# Mutating a minibinder against a Streptomyces septum formation-related protein

The target is a septum formation-related domain-containing protein from Streptomyces.

Target sequence: MPYTFFTAGSCFDHPQLNKSVTKPEARPCEGAHDGEAIGTLLLPDGLTGDSQISKAMRDGCKDPQAAAETRQVGGGPYYGYPIGPSMTFYQQGWRDYTCTLTASNHPGGTRLTGHLK

Starting binder: HYYNLSEEEELFVEQLAALFREGFAELDEDERAKIFERGYEIIMRYAAEKGLSEAEAARIRRRFDELMRDFEANQ

A model of the two together, with the target as the first chain:
């Protein structure tokens, strides 16, 4: 994969949320981490821009995110952070993306420990 | 405007913007400013590691801004 791709259950830190990394980095789930991958999907053909890719990822991740959030009794809030190709990689034929949940949407926020339920 | 980035620089900034815009649209204006600042810190670290001039780094930052603002308003 020429871009970040995690499979379900992978725990990670995100550079938008954590100043110690400049790209998404896998972490042991037992320690503190920013988020966890909850599933993987394929983008549809025919997208023509980064905005369409972003919308397609958000739309595709809605149901997995809602299901995962429902399982987190007493936890939250959680935030969706899909990870997938830029338009350049999409044009090369890459379609895989990752649905994730994070514990915060800003730097210095709440972090996770352990796997999501 | 033109950005005249190398292929490596374009791929770097495209990947960074792709990661950052997914949390961008749901933030208020103050939080969005922090996301841009974080992105710029990463770009400046990249520029330092590659030995880029301030002018070259500024072109990468402008490309990042364009890619982040390509996303439509979604309130």
């Amino acid at each position: 994969m020429p871009y970040t791709f995690f499979t379900a259950g992978s725990c990670f830190d995100h550079p938008q949320l954590n100043k110690s990394v400049t790209k998404p980095e896998a972490r042991p789930c037992e320690g503190a981490h920013d988020g966890e991958a909850i599933g993987t999907l394929l983008l549809p053909d025919g997208l023509t821009g980064d905005s369409q890719i972003s919308k397609a990822m958000r739309d595709g991740c809605k149901d997995p995110q809602a299901a995962a959030e429902t399982r987190q009794v007493g936890g939250g809030p959680y935030y969706g952070y899909p990870i997938g190709p830029s338009m350049t990689f999409y044009q090369q034929g890459w379609r895989d993306y990752t649905c994730t949940l994070t514990a915060s949407n800003h730097p210095g926020g709440t972090r996770l420990t352990g796997h999501l339920k | 405007h033109y950005y005249n980035l190398s292929e490596e620089e374009e791929l770097f900034v495209e990947q960074l913007a792709a990661l950052f815009r997914e949390g961008f649209a749901e933030l208020d204006e103050d939080e969005r400013a922090k996301i841009f600042e974080r992105g710029y810190e990463i770009i400046m670290r990249y520029a330092a590691e590659k030995g880029l001039s301030e002018a070259e780094a500024a072109r990468i930052r402008r490309r990042f801004d364009e890619l982040m603002r390509d996303f439509e308003a979604n309130q």

All structures and outcomes here come from a prediction model, and none has been tested experimentally.

## L19I/D70G

Problem: Is L19I/D70G tolerated without loss of affinity?

Solution: No, predicted affinity falls sharply, so the starting binder remains the baseline. In helix 1, Leu19 rests against the target's Pro24 and Ile83, whereas Ile19 trades Ile83 for Pro15. Gly70 keeps the backbone hydrogen bond to target Ser51 but may loosen helix 3. Either mutation could be responsible.

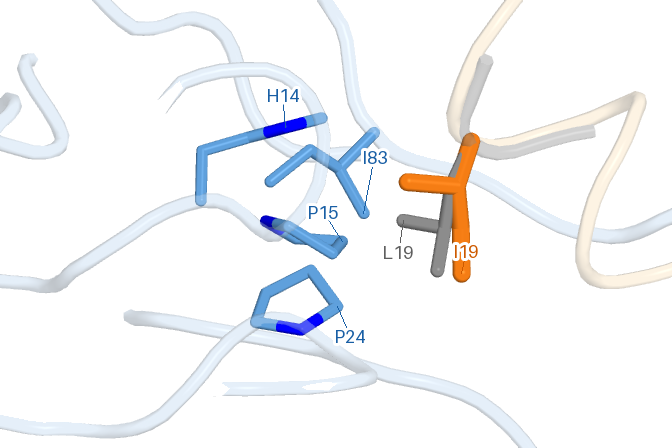
L19I near target Pro15, Pro24 and Ile83, with the old side chain gray, the new one orange and target residues blue. The close-ups each come from a single predicted structure, whose polar contacts are dashed; the text counts only contacts that most of the models share.

## G23A

Problem: Would the G23A variant bind more weakly than the baseline, or more strongly?

Solution: Much more weakly, the model suggests. Gly23 in helix 1 only grazes the target's Gln16 and Tyr81, and with alanine the binder cannot be placed reliably. There may be no room for even a methyl group.

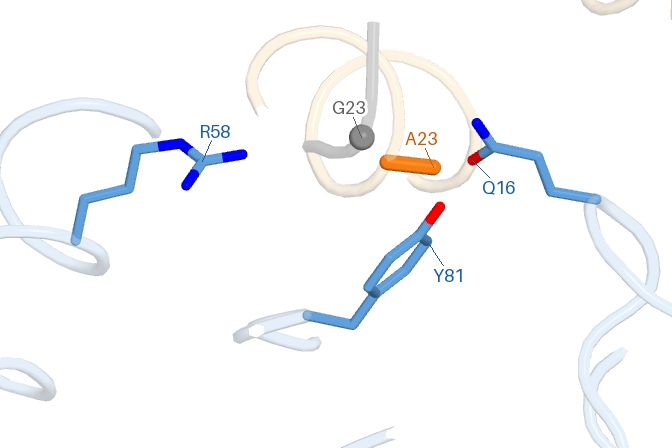
G23A, overlaid on the earlier pose, near target Gln16 and Tyr81.

## E22Q/N74E

Problem: What does E22Q/N74E do to the strength of the complex?

Solution: It is predicted to strengthen it, and this design becomes the baseline. Neutral Gln22 gives up glutamate's salt bridge to target Arg58, keeps touching Pro82 and hydrogen-bonds to the Ser54 backbone. In helix 3, Asn74 has no lasting contact, but Glu74 hydrogen-bonds to target Ser51 as binder Asp70 lets go. Neither mutation can be credited alone.

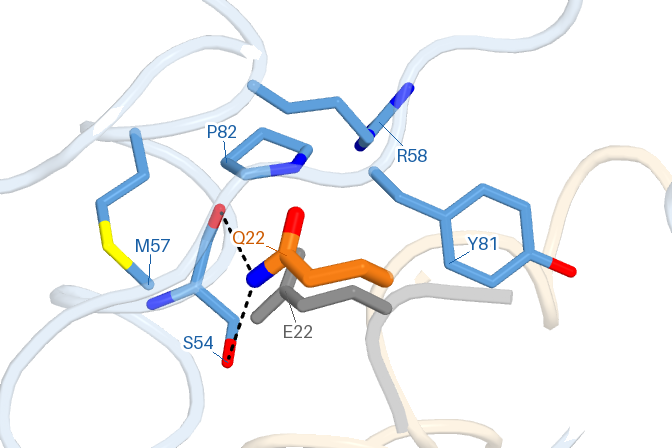
E22Q near target Ser54, Arg58 and Pro82.

## Q22I

Problem: How does Q22I alter the way the binder recognises the target?

Solution: Predicted recognition worsens. Ile22 lies against the target's Tyr81 and Pro82 and reaches Gln16 through its backbone, but the hydrogen bond to Ser54 is gone. A polar tip seems to matter here.

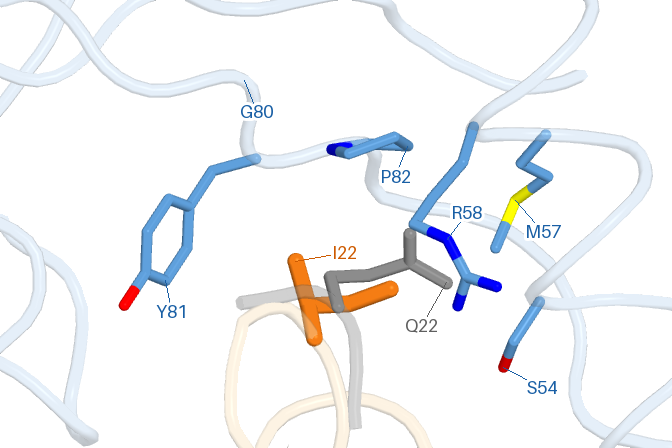
Q22I near target Ser54, Tyr81 and Pro82.

## Q22N

Problem: If you tried Q22N, what would you anticipate for binding?

Solution: A steep predicted decline, with no dependable placement on the target. Asparagine keeps the amide but is one carbon shorter, perhaps too short to reach target Ser54 and Pro82. Position 22 appears to need length as well as polarity.

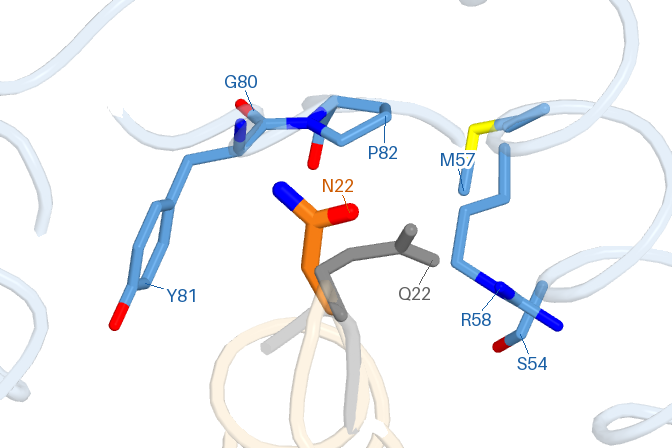
Q22N, overlaid on the earlier pose, near target Ser54 and Pro82.

## F12Y

Problem: Can the binder accept F12Y without losing affinity?

Solution: Yes, predicted affinity even improves, and Tyr12 joins the baseline. Phe12 in helix 1 makes no persistent contact. Tyr12 leans on target Thr22 and hydrogen-bonds to its backbone, so the added hydroxyl plausibly anchors the ring. Binder Gln15 also gains contacts with the target's Tyr3, Gly84 and Pro85.

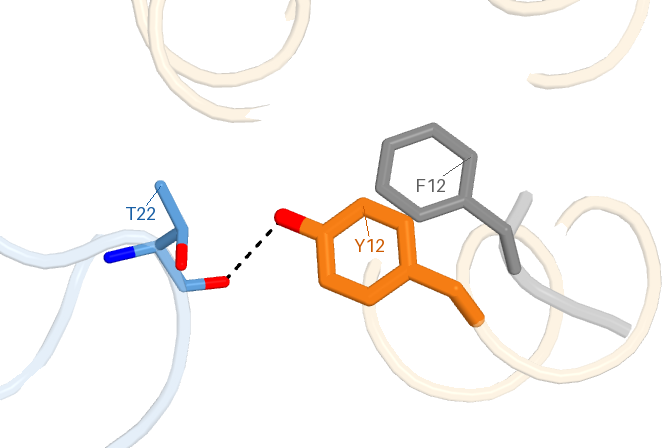
F12Y beside target Thr22.

## E26I

Problem: Would E26I make binding weaker or stronger?

Solution: Probably neither, as the predictions are roughly equal, and the baseline keeps Glu26. Isoleucine extends this helix 1 position's packing from target Tyr79 to Gly80 and Tyr81, and retains the backbone hydrogen bond to Asn105. Contacts lost by binder Leu11, Leu16 and Leu19 may offset that.

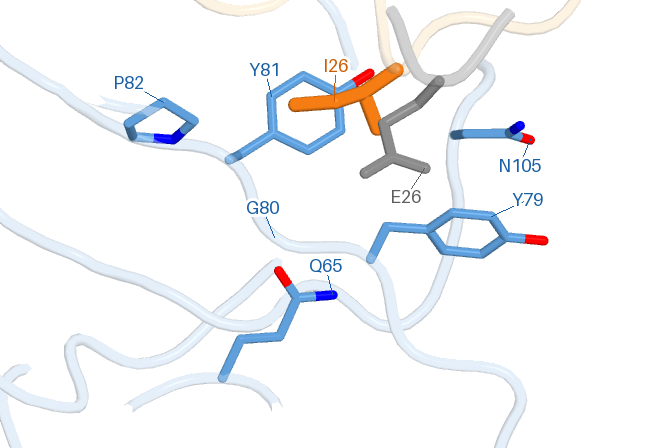
E26I near target Tyr79, Gly80, Tyr81 and Asn105.

## R21Y

Problem: What does R21Y do to the strength of the complex?

Solution: Nothing notable is predicted, so the baseline stands. Arg21 in helix 1 forms a salt bridge with target Asp50. Tyr21 still lies against Asp50 and adds a backbone hydrogen bond to Ser54, suggesting that the charge pair is dispensable.

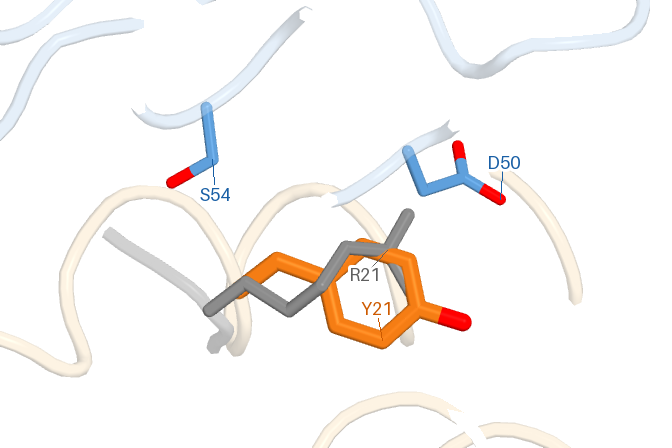
R21Y near target Asp50 and Ser54.

## L11D

Problem: How does L11D affect recognition of the target?

Solution: Recognition is predicted to worsen greatly. Leu11 in helix 1 covers the target's Thr88 and Phe89, while Asp11 holds no lasting contact. A short, charged side chain is probably a poor partner for the phenyl ring.

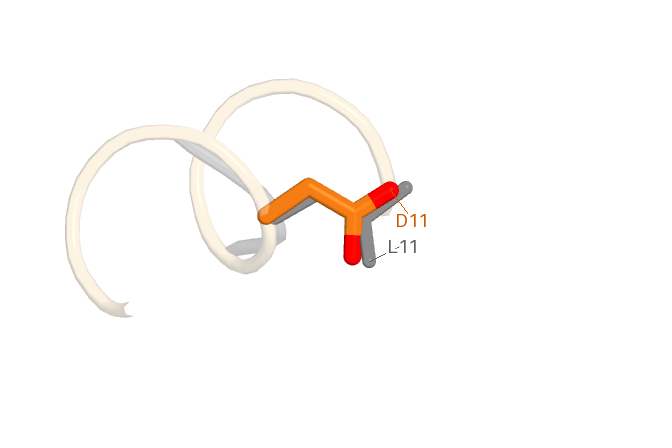
L11D, with the old binder overlaid on the new pose and no target residue close enough to draw.

## R21M

Problem: What would you expect for binding if you tried R21M?

Solution: A predicted improvement, which makes this the new baseline. Met21 keeps arginine's packing against target Asp50 without the salt bridge. Binder Gln22 shifts its hydrogen bonds from target Ser54 to the backbone of Gly84 and Pro85. Since tyrosine brings no gain, a slim, flexible side chain may matter more than simply removing the charge.

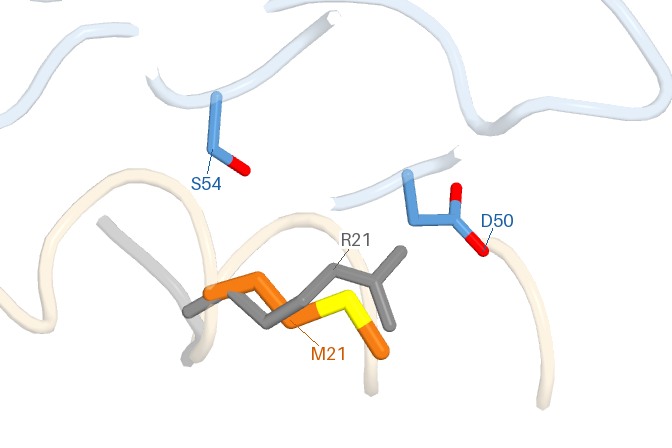
R21M near target Asp50 and Ser54.

## R45T

Problem: Is R45T tolerated with affinity intact?

Solution: No, predicted affinity drops. From helix 2, Arg45 hydrogen-bonds to the backbone of target Lys19 and lies along Ser20 and Thr22. Threonine reaches only Thr22, and binder Tyr12 loses its hold on that residue. Arginine's length probably helps secure this target loop.

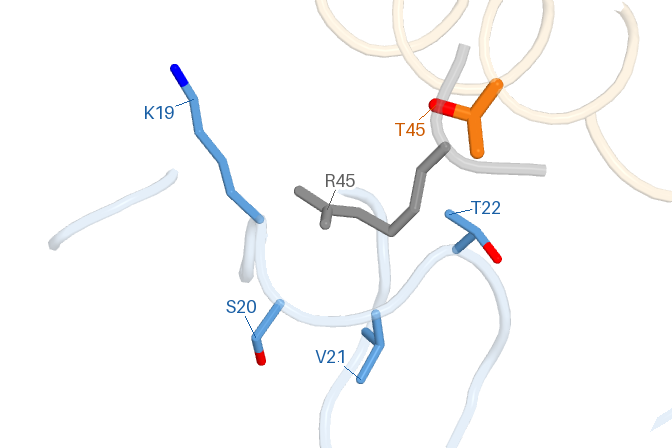
R45T near target Lys19, Ser20 and Thr22.

## A18Y

Problem: Would the A18Y variant bind more weakly or more strongly?

Solution: Far more weakly, according to the model. Ala18 in helix 1 touches only target Ser86. Tyr18 also meets Asp50, Ile53, Met57 and Pro85, but binder Leu11 loses target Phe89, and binder Gln15 loses target Tyr3 and Gly84. The ring may wedge the helix out of position.

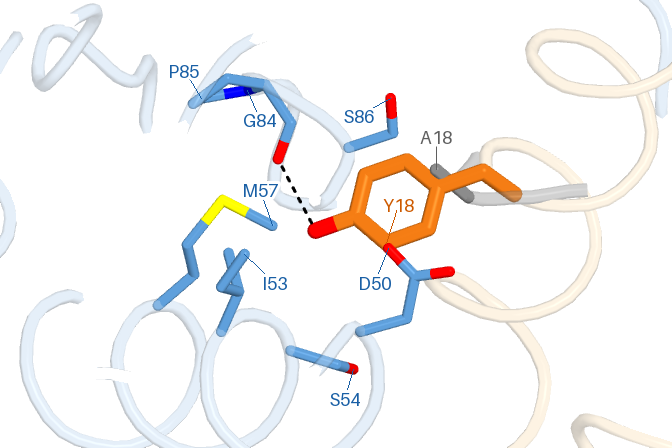
A18Y among target Asp50, Ile53, Met57, Pro85 and Ser86.

## D28E

Problem: What effect does D28E have on the strength of the complex?

Solution: Little is predicted, and Asp28 stays. In the loop after helix 1, aspartate just brushes target Asn105. Glu28 rests on Asn105 and His106 and forms a backbone-to-backbone hydrogen bond with Asn105. Binder Glu74 meanwhile releases target Ser51, so gains and losses may cancel.

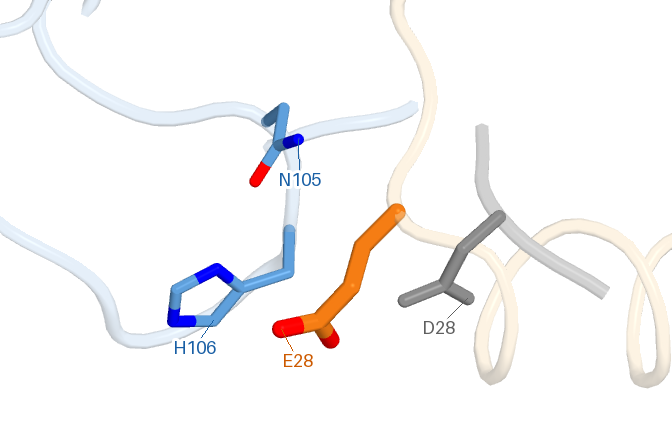
D28E near target Asn105 and His106, with the old binder overlaid on the new pose.

## A18Y/E26Q

Problem: How does A18Y/E26Q change recognition of the target?

Solution: Predicted recognition becomes much worse. Tyr18 again fills the space by target Ile53 and Met57, and binder Met21 loses target Asp50. Gln26 keeps the target's Tyr79 and Asn105 but drops glutamate's contacts with Gly80 and Tyr81. A18Y alone is very costly, so the share due to E26Q is unclear.

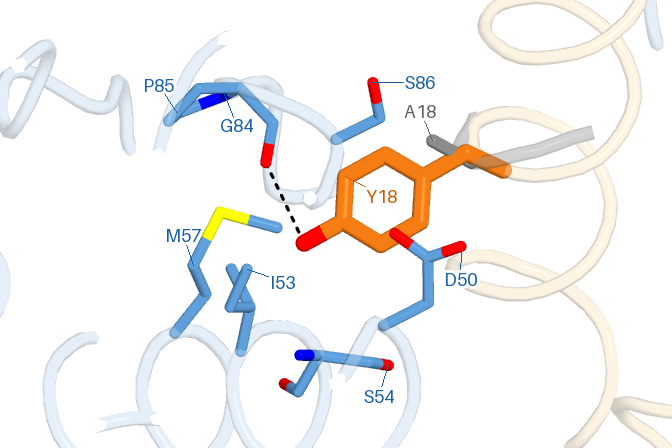
A18Y in the A18Y/E26Q design, near target Ile53, Ser54, Met57 and Pro85.

## A18Y/I42A

Problem: If you tried A18Y/I42A, how would you expect binding to respond?

Solution: With a large predicted decline. Ile42 in helix 2 sits against the target's Pro15 and Thr22, which alanine hardly reaches. Tyr18 hydrogen-bonds to the backbone of target Ser54 and Pro85, while binder Leu11 and Gln15 again lose contacts. Shrinking position 42 does not rescue the tyrosine, and its own cost is unknown.

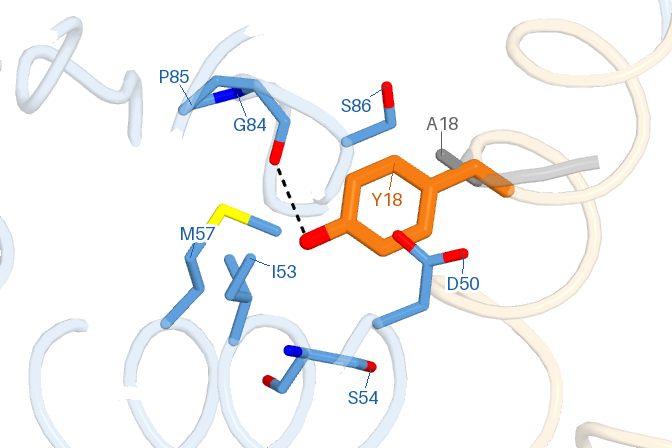
A18Y in the A18Y/I42A design, near target Ser54, Met57, Pro85 and Ser86.

## F71L

Problem: Does affinity survive F71L?

Solution: No, the model predicts a heavy loss. Phe71 in helix 3 touches target Ser51, and Leu71 touches both Ser51 and Asp50, so local contacts do not explain the result. The ring may support the binder's own packing, since binder Met21 and Gln15 lose target contacts without it.

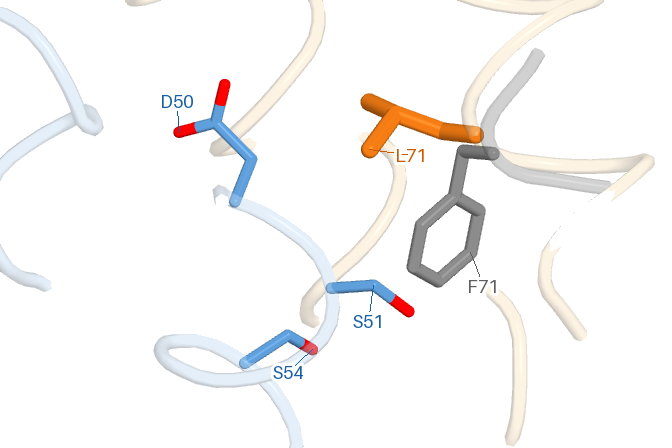
F71L near target Asp50 and Ser51.

## E49Q

Problem: Would E49Q weaken binding or strengthen it?

Solution: Probably neither, with predicted binding about level, and Glu49 is kept. Both side chains only skim target Thr22 from helix 2, so charge at this edge seems unimportant.

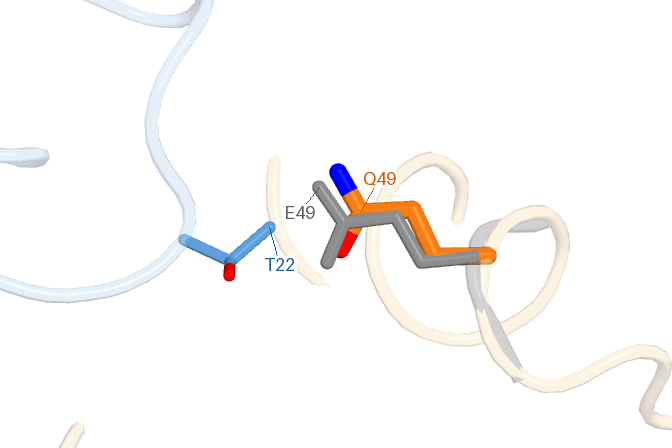
E49Q near target Thr22.

## E26D/R45W

Problem: What does E26D/R45W do to the strength of the complex?

Solution: It is predicted to weaken it greatly. The shorter Asp26 loses glutamate's contacts with target Tyr79, Gly80, Tyr81 and Asn105. Trp45, like threonine, keeps only target Thr22, and binder Tyr12 again detaches. Both mutations may contribute.

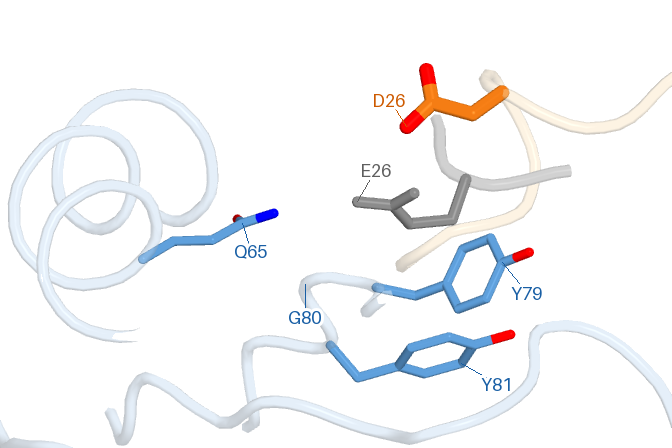
E26D near target Tyr79, Gly80 and Tyr81.

## What this target wants from a binder

The best design carries F12Y/R21M/E22Q/N74E. Its interface is modelled with confidence, and it is predicted to bind far better than the starting binder.

Final binder: HYYNLSEEEELYVEQLAALFMQGFAELDEDERAKIFERGYEIIMRYAAEKGLSEAEAARIRRRFDELMRDFEAEQ

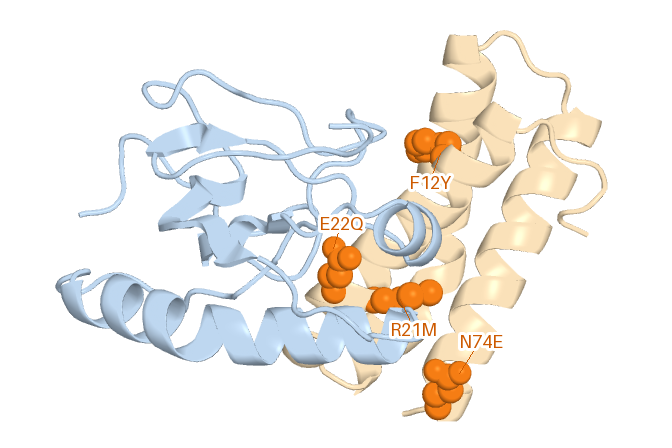
The final complex, with the target pale blue, the binder pale orange and the mutated side chains as orange spheres.

Helix 1 carries most of the interface. The predictions favor hydrophobic Leu11 against target Phe89, flexible Met21 against target Asp50, and small residues at binder positions 18 and 23. They also favor polar groups that reach the target's backbone: Tyr12 to Thr22, Gln15 and Gln22 to the stretch from Gly84 to Ser86, and helix 2's Arg45 to Lys19. In helix 3 they favor keeping Phe71, with Glu74 beside target Ser51, although Glu74 is never tested alone.

Binder position 26 accepts glutamate or isoleucine, and conservative changes at 28 and 49 matter little. The predictions argue against aspartate at 11, bulk at 18, alanine at 23, isoleucine or asparagine at 22, and shortening Arg45 or replacing Phe71 with leucine. Extra contacts at one position appear to help little when they cost helix 1 its hold elsewhere.